Engineer: The target is a PBP domain-containing protein from Alteromonadaceae: MSRALFLVLFTLVCCPVRATDTVINILANETVNTEALSPAQVRLIFAGRTQFWPNGERVKVFVLPASNPTHTDFCRSVLQIYPYQLERIWQRITYSGQGDAPVIVTSVEDMVAKVAATPGSIGYVNFNGTPPEGTYLLQIGERE

The starting binder is a nanobody: EVQLVESGGGLVQAGGSLRLSCVASGITLADSSNAWYRQPPGNERDWVATIKGDETYYADSVKGRFTVSRDNAKNTLYLQMNSLEPEDTATYYCWDRKARIWGQGTLVTVSS

A model of the two together, with the target as the first chain:
């Protein structure tokens, strides 16, 4: 009669929880010409609460599909909300007619192409370094 | 030929100060937005500060400690770094937005 005392609580395979510290940068069309935005200003723009740049040009917002991991990282690390909360904000704007809903692009490559081609436009990417032609990386920081 | 050349980096103890310079040739810095970035060892290049006209902007990690300025007569961008901390250790690069060019960088090492 054998009873292996099996009870070692084999814990756990610890799933290695990776904190994915993906770099997210704001990508803007050259015509936007704003050097930096505070985190609060970025939230207002992507929530549809800011409709014009200081130079009077209309804000045009591009977003990635909800299925794209870069969108999730942007919402969490930059906007500090969940993707579904942003979606509800944009649904409310669309439903009320107050402002323009964001345009959903198909990929980061499409984001770059659309931002480069669209005056007043802003979006986000998962890279840094030299910005693609026609665009610049808009920094998140405070004016002094 | 268009060129940005950084200088002024070196070894400094924590709490110390350094002033970096970036001399431009072939372009006029005042016609553009100019920035400092830094790349810590083994990490990605991070934005530090920007100057455009009379306006200055800073990353949260350096605000109150670093000051960006420009001498238009010398076509030179500066970064005054005070109260340096070991996490400020990096290669510092200047960037000109209109010309879309980087300098070669200057190494700053802050020892504890």
């Amino acid at each position: 009669m054998s009873r292996a005392l099996f009870l070692v609580l084999f814990t756990l395979v610890c799933c290695p929880v990776r904190a994915t510290d993906t770099v997210i940068n704001i990508l803007a069309n050259e015509t936007v010409n704003t050097e930096a935005l505070s985190p609060a200003q970025v939230r207002l723009i992507f929530a549809g609460r800011t409709q014009f740049w200081p130079n009077g040009e209309r804000v045009k917002v591009f977003v990635l599909p909800a299925s794209n991991p870069t969108h999730t990282d942007f919402c969490r690390s930059v906007l500090q909300i969940y993707p579904y909360q942003l979606e509800r904000i944009w649904q409310r704007i669309t439903y009320s007619g107050q402002g323009d809903a964001p345009v959903i692009v198909t990929s980061v490559e499409d984001m770059v192409a659309k931002v480069a081609a669209t005056p007043g436009s802003i979006g986000y990417v998962n890279f840094n370094g030299t910005p693609p032609e026609g665009t610049y990386l808009l920094q998140i920081g405070e004016r002094e | 030929e268009v060129q940005l050349v950084e200088s002024g980096g070196g070894l400094v103890q924590a709490g110390g100060s350094l002033r970096l310079s970036c001399v431009a040739s072939g372009i006029t810095l005042a016609d553009s937005s100019n920035a400092w970035y830094r790349q810590p060892p083994g990490n990605e290049r991070d934005w530090v500060a920007t100057i455009k006209g009379d306006e200055t902007y800073y990353a949260d990690s350096v605000k109150g400690r670093f000051t960006v300025s420009r001498d238009n007569a010398k076509n030179t961008l500066y970064l005054q770094m005070n109260s340096l901390e070991p996490e400020d250790t990096a290669t510092y690069y200047c960037w000109d937005r209109k010309a879309r060019i980087w300098g070669q960088g200057t190494l700053v090492t802050v020892s504890s």

With each chain numbered sequentially, where do they meet?

Analyst: Mainly at the target's N33 to A36 loop and its tail, Q139 to E144. The binder's CDR2 touches both, CDR1 reaches the loop, and CDR3 and the framework add contacts around target E30, N128 to E133, and Y136. All structures here, and all verdicts on binding, are computed rather than measured.

Engineer: The first trial swaps S33K in CDR1 and Y57S in CDR2. Does predicted affinity rise or fall against the baseline, our best design so far?

Analyst: It falls sharply. In the baseline, binder S33 hydrogen-bonds to target E35, and binder Y57 rests against target E35, A36 and R143. The variant has no reliable pose. Lysine may be too long despite its complementary charge, and serine cannot cover what a ring does, but either swap could be responsible.

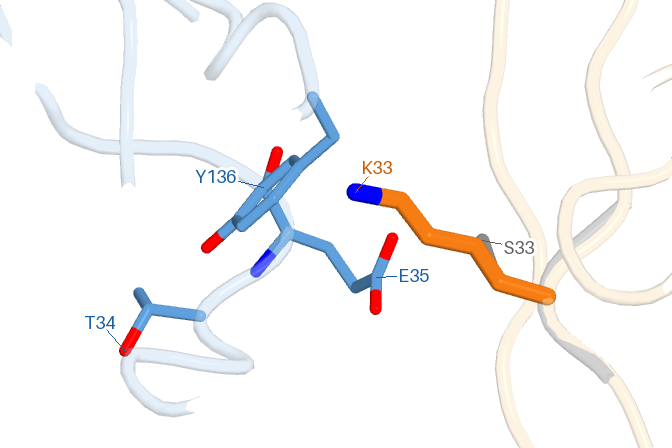
S33K overlaid on the baseline pose near target T34, E35 and Y136, with the old side chain gray, the new one orange and target residues blue. The close-ups each come from a single predicted structure, whose polar contacts are dashed; the text follows the consensus of the predictions, so the two can differ.

Engineer: In which direction do E55T and Y57V, both in CDR2, push predicted binding?

Analyst: Far downward. Binder E55 forms a salt bridge with target R143, which Y57 also touches. Threonine has no charge and valine little reach, so both holds on that arginine probably weaken. No convincing complex emerges.

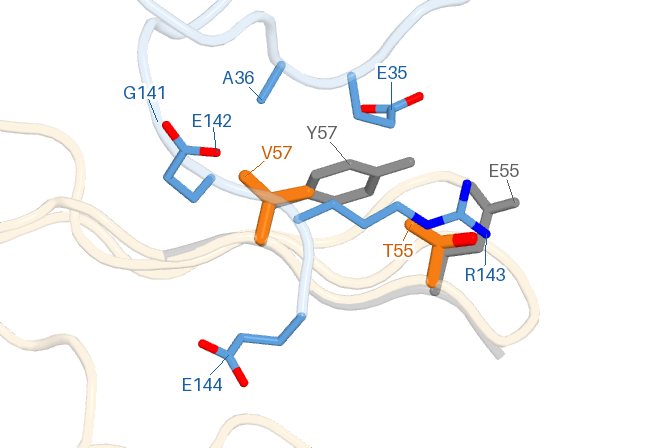
E55T and Y57V overlaid on the baseline pose near target E35, A36 and G141 to E144.

Engineer: Is the CDR2 pair K52N and T56V neutral for predicted binding?

Analyst: No, it's beneficial, and it becomes the baseline. Binder K52 has a salt bridge with target E35 and a hydrogen bond to target N33; N52 bonds to target T34 instead. V56 keeps the backbone hydrogen bond with target E144 and adds packing there.

The pose also shifts. Binder Y37 trades its hydrogen bond with target Q139 for one with E35, binder S33 moves its bond to the E35 backbone, and binder R45 lets go of target N128. Removing the lysine may free E35 for other partners, though this trial doesn't separate the swaps.

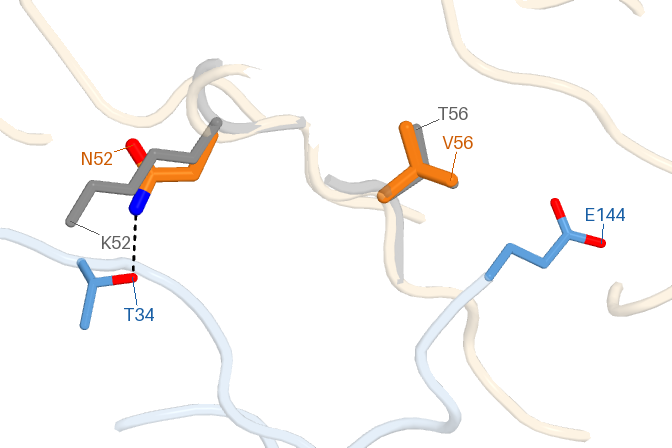
K52N and T56V beside target T34 and E144, with the old binder overlaid on the new pose.

Engineer: What is the net predicted effect of T50R and Y58R, again in CDR2?

Analyst: A large net loss. Binder T50 fits against target E35 and A36, while binder Y58 pairs its backbone with target E142 and lies against E144. Arginines look attractive beside those glutamates, yet no dependable pose appears. Crowding at 50 or loss of the ring at 58 could explain it.

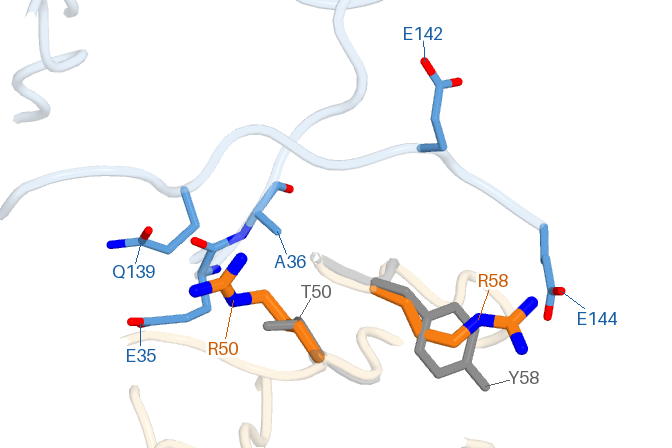
T50R and Y58R overlaid on the baseline pose near target E35, A36, Q139, E142 and E144.

Engineer: Would S33T, with R100K in CDR3, help or hurt the modelled interaction?

Analyst: Hurt, badly. Binder R100 forms a salt bridge with target E30 in this baseline, and lysine preserves it. But where S33 nestles against target T34 and E35 and bonds to the E35 backbone, T33 only grazes E35. Binder N52 also loses its bond to T34, and binder V56 and W95 lose packing on target E144 and E35, respectively. Threonine's extra methyl may disturb a close fit, although R100K isn't cleared.

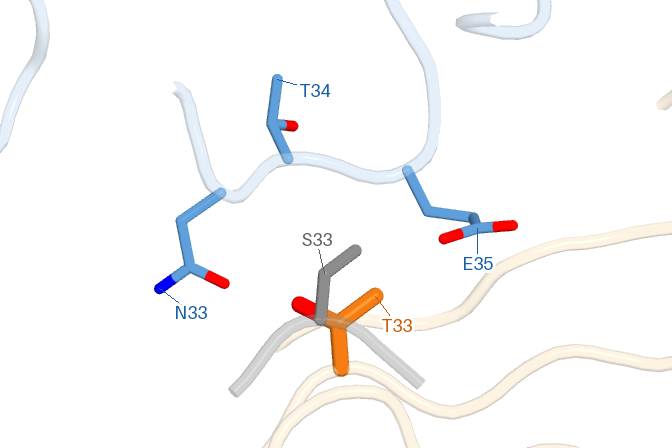
S33T beside target N33, T34 and E35.

Engineer: What is the predicted consequence of Y57N with Y58F?

Analyst: Decline, and a steep one. Binder Y57 now spans target A36, L37, S38, Q41 and R143, with a hydrogen bond to Q41. Asparagine is too small to cover that patch, while phenylalanine at 58 removes only a hydroxyl. I suspect Y57N more, but there is no trustworthy pose to inspect.

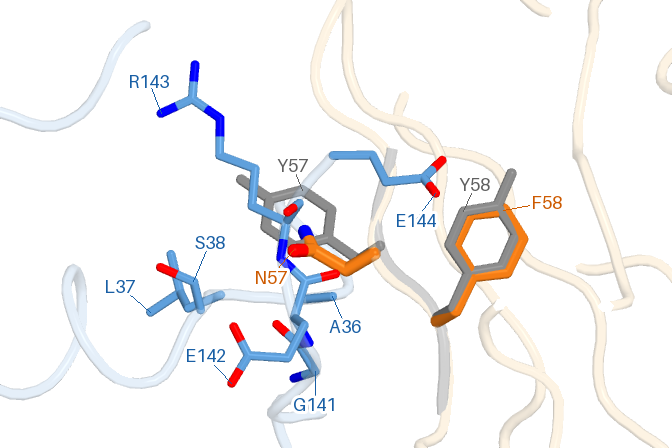
Y57N and Y58F overlaid on the baseline pose near target A36 to S38 and G141 to E144.

Engineer: Does a variant with V56H and Y57Q gain or lose predicted affinity?

Analyst: It loses a great deal, and its placement is uncertain. Glutamine can hydrogen-bond but lacks the flat face Y57 presents to the target. Histidine adds bulk where binder V56 pairs with the backbone of target E144, which might also interfere.

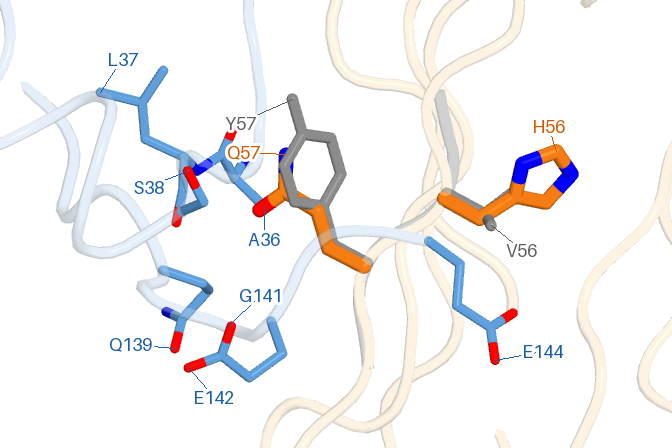
V56H and Y57Q overlaid on the baseline pose near target A36 to S38, Q139, G141, E142 and E144.

Engineer: Which way do N52E and V56T move predicted binding?

Analyst: Upward, and this is the new baseline. Binder N52 gives up its hydrogen bond to target T34, and E52 merely brushes target N33, T34, E35 and P54. T56, the starting residue again, keeps the backbone bond with target E144 without valine's packing. Binder S33 also stops packing on T34. These contacts don't explain the gain.

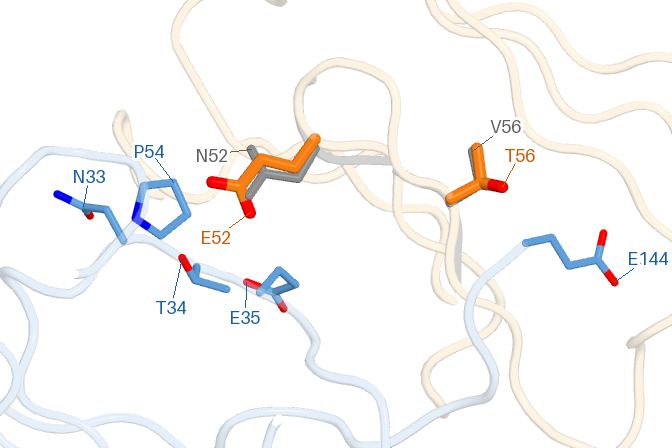
N52E and V56T beside target N33 to E35, P54 and E144.

Engineer: Are T56S and the CDR3 swap R97Y neutral in the prediction?

Analyst: No, they're strongly detrimental, with no settled pose. Binder R97 lies against target N33 and Y136 and forms a salt bridge with E35, which tyrosine cannot do. Serine could in principle keep the backbone bond from binder position 56 to target E144, so the lost arginine seems the likelier cause.

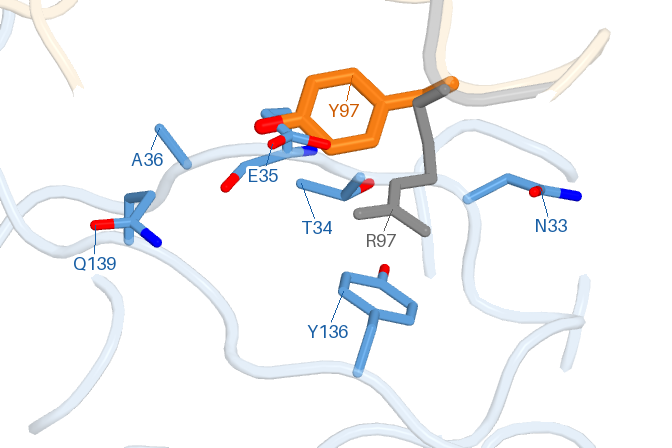
R97Y overlaid on the baseline pose near target N33 to A36, Y136 and Q139.

Engineer: What net effect is expected from S33G, with W95Y in CDR3?

Analyst: A net loss, clear though not drastic. Glycine drops binder S33's hydrogen bond to the target E35 backbone and hardly touches that residue. Y95 still packs on E35 but lacks the hydrogen bond W95 makes to it. Binder A35, E52 and R97 pick up contacts with E35, while binder Y37, W47 and Y57 lose packing on target E35, A36 and Q41, respectively. The new contacts apparently don't make up for the old ones.

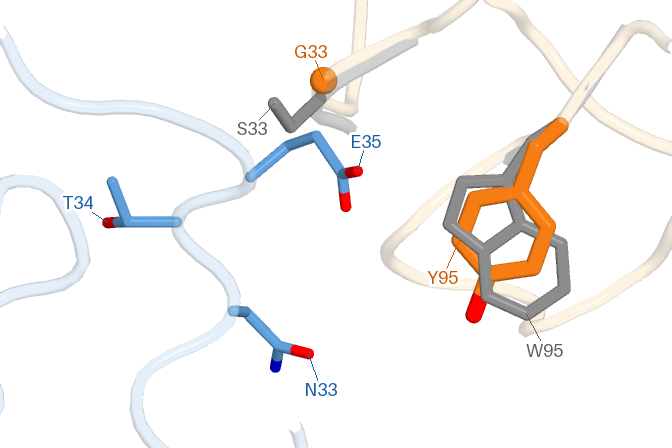
S33G and W95Y beside target N33, T34 and E35.

Engineer: Do G53D and Y57V, in CDR2, help or hurt predicted binding?

Analyst: They hurt severely, leaving no credible docking. Binder G53 has no lasting target contact, though replacing a glycine can strain a loop. Valine again removes the binder ring that covers target A36 to S38 and bonds to Q41, which may be enough on its own.

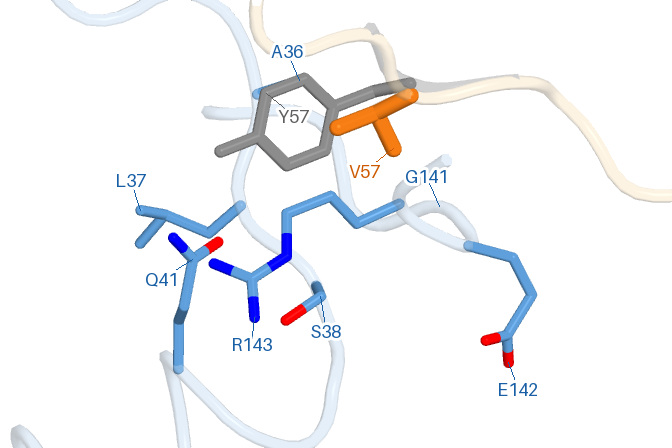
Y57V overlaid on the baseline pose near target A36 to S38, Q41 and G141 to R143.

Engineer: Give me a verdict on the predicted result of S33T with R97G.

Analyst: Decline. It's large, and the pose is unresolved. Glycine removes binder R97's salt bridge with target E35 and its packing on N33 and Y136. Threonine may again fit poorly against the E35 backbone, so two holds on the same target residue are at risk.

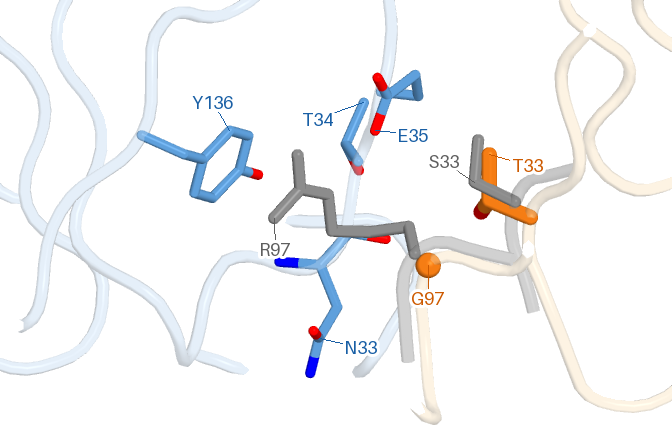
S33T and R97G overlaid on the baseline pose near target N33 to E35 and Y136.

Engineer: Is affinity predicted to be gained or lost with Y57K and R100K?

Analyst: Lost, by a wide margin, with no clear binding mode. Lysine at binder position 100 has already proved able to reach target E30 in one model. At 57 it replaces a broad ring with a flexible positive chain near target R143, which seems the greater problem.

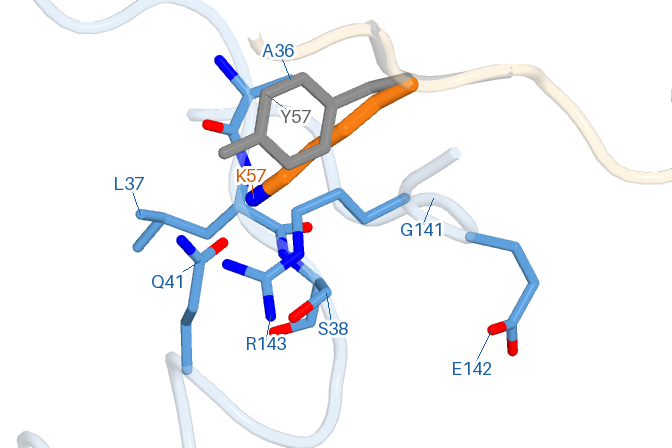
Y57K overlaid on the baseline pose near target A36 to S38, Q41 and G141 to R143.

Engineer: Where do S33D and R100G send predicted binding?

Analyst: Steeply downward. Aspartate puts a negative charge where binder S33 touches target E35, and glycine removes binder R100's salt bridge with target E30. Both plausibly suit this acidic surface poorly, but without a reliable pose I can't divide the blame.

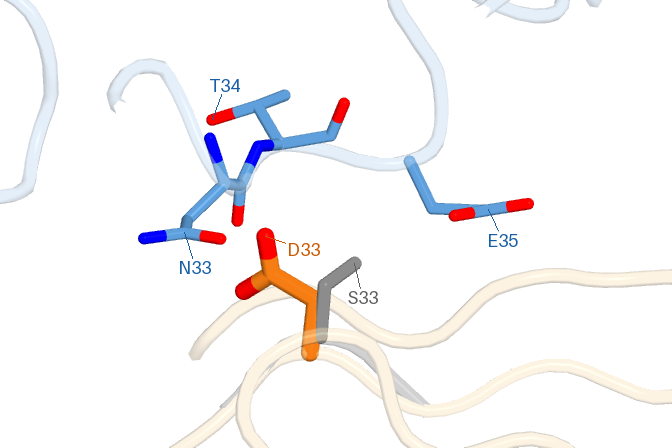
S33D overlaid on the baseline pose near target N33, T34 and E35.

Engineer: Is Y58R with R97G a neutral change in the model?

Analyst: No, it's highly detrimental, and the binder finds no definite position. It loses R97's salt bridge with target E35 and the Y58 ring that lies on target E144. A new positive charge near the target's tail evidently doesn't compensate.

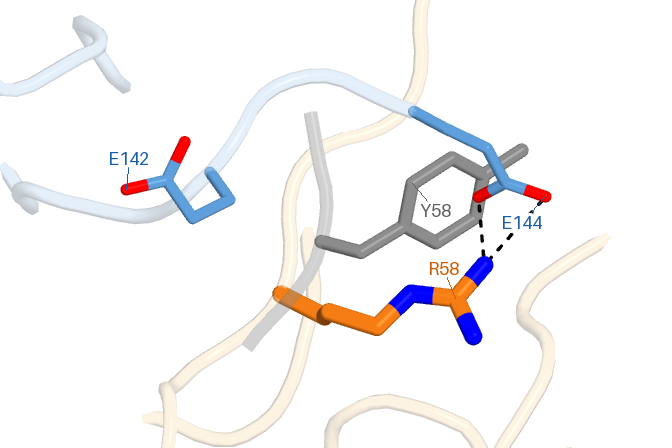
Y58R beside target E142 and E144.

Engineer: What do T50W and Y58R do to predicted binding overall?

Analyst: They bring a heavy net loss, again without a convincing complex. Tryptophan, like arginine earlier, is probably too large for binder T50's place against target E35 and A36. Both of those trials include Y58R, however, so neither isolates position 50.

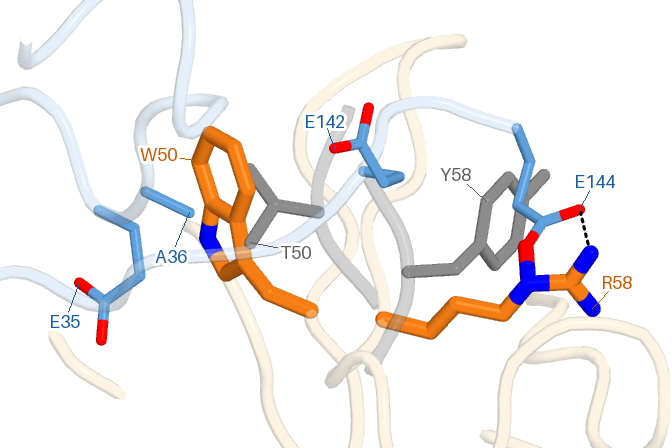
T50W and Y58R beside target E35, A36, E142 and E144.

Engineer: Would Y57W and R97K be expected to help or hurt?

Analyst: Hurt, greatly. Binder K97 keeps the salt bridge with target E35 and the packing on Y136, but loses R97's contact with N33. W57 touches target E35, A36 and R143, missing Y57's contacts with L37, S38 and Q41.

The pose shifts, and some starting contacts return: binder R45 bonds to target N128, and binder S33 bonds to E35 but no longer to its backbone. Binder Y37 loses E35, and binder E52 sits close to that like charge. Keeping a ring and a positive charge appears insufficient to preserve the fit.

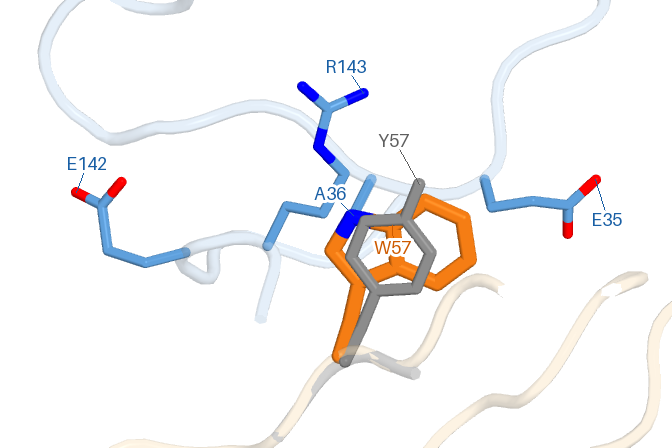
Y57W beside target E35, A36, E142 and R143, with the old binder overlaid on the new pose.

Engineer: Which design comes out best?

Analyst: The baseline from the N52E and V56T trial: EVQLVESGGGLVQAGGSLRLSCVASGITLADSSNAWYRQPPGNERDWVATIEGDETYYADSVKGRFTVSRDNAKNTLYLQMNSLEPEDTATYYCWDRKARIWGQGTLVTVSS

It is predicted to bind far better than the start, with a confidently modelled interface. Because position 56 returns to threonine, K52E is the only difference. E52 itself has little target contact, so I infer that the benefit is indirect, perhaps from letting other binder residues settle around target E35.

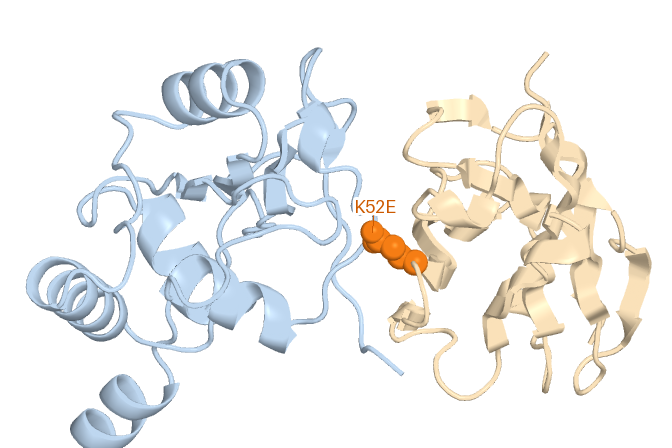
The whole final complex, with the target pale blue, the binder pale orange and the side chain that differs from the start as orange spheres.

Engineer: So what does this target want from a binder?

Analyst: The predictions favor surrounding target E35 with a small serine at binder position 33 for its backbone, hydrogen bonds from Y37 and W95, a salt bridge from R97, and compact T50 alongside. At binder position 52 they favor glutamate over lysine, despite the lysine's salt bridge.

They also favor tyrosine at binder position 57, covering target A36 to S38 and bonding to Q41. Along the target's tail, binder T56 and Y58 supply backbone pairing, with valine also tolerated at 56, while framework W47 and K63 add packing. Binder E55 and R100 offer complementary charges to target R143 and E30.

Most swaps are seen only in pairs, so individual blame is tentative. Still, the predictions argue against replacing binder S33, Y57 or R97, even with similar residues, and against adding bulk at 50 or arginine at 58 just because target glutamates lie nearby.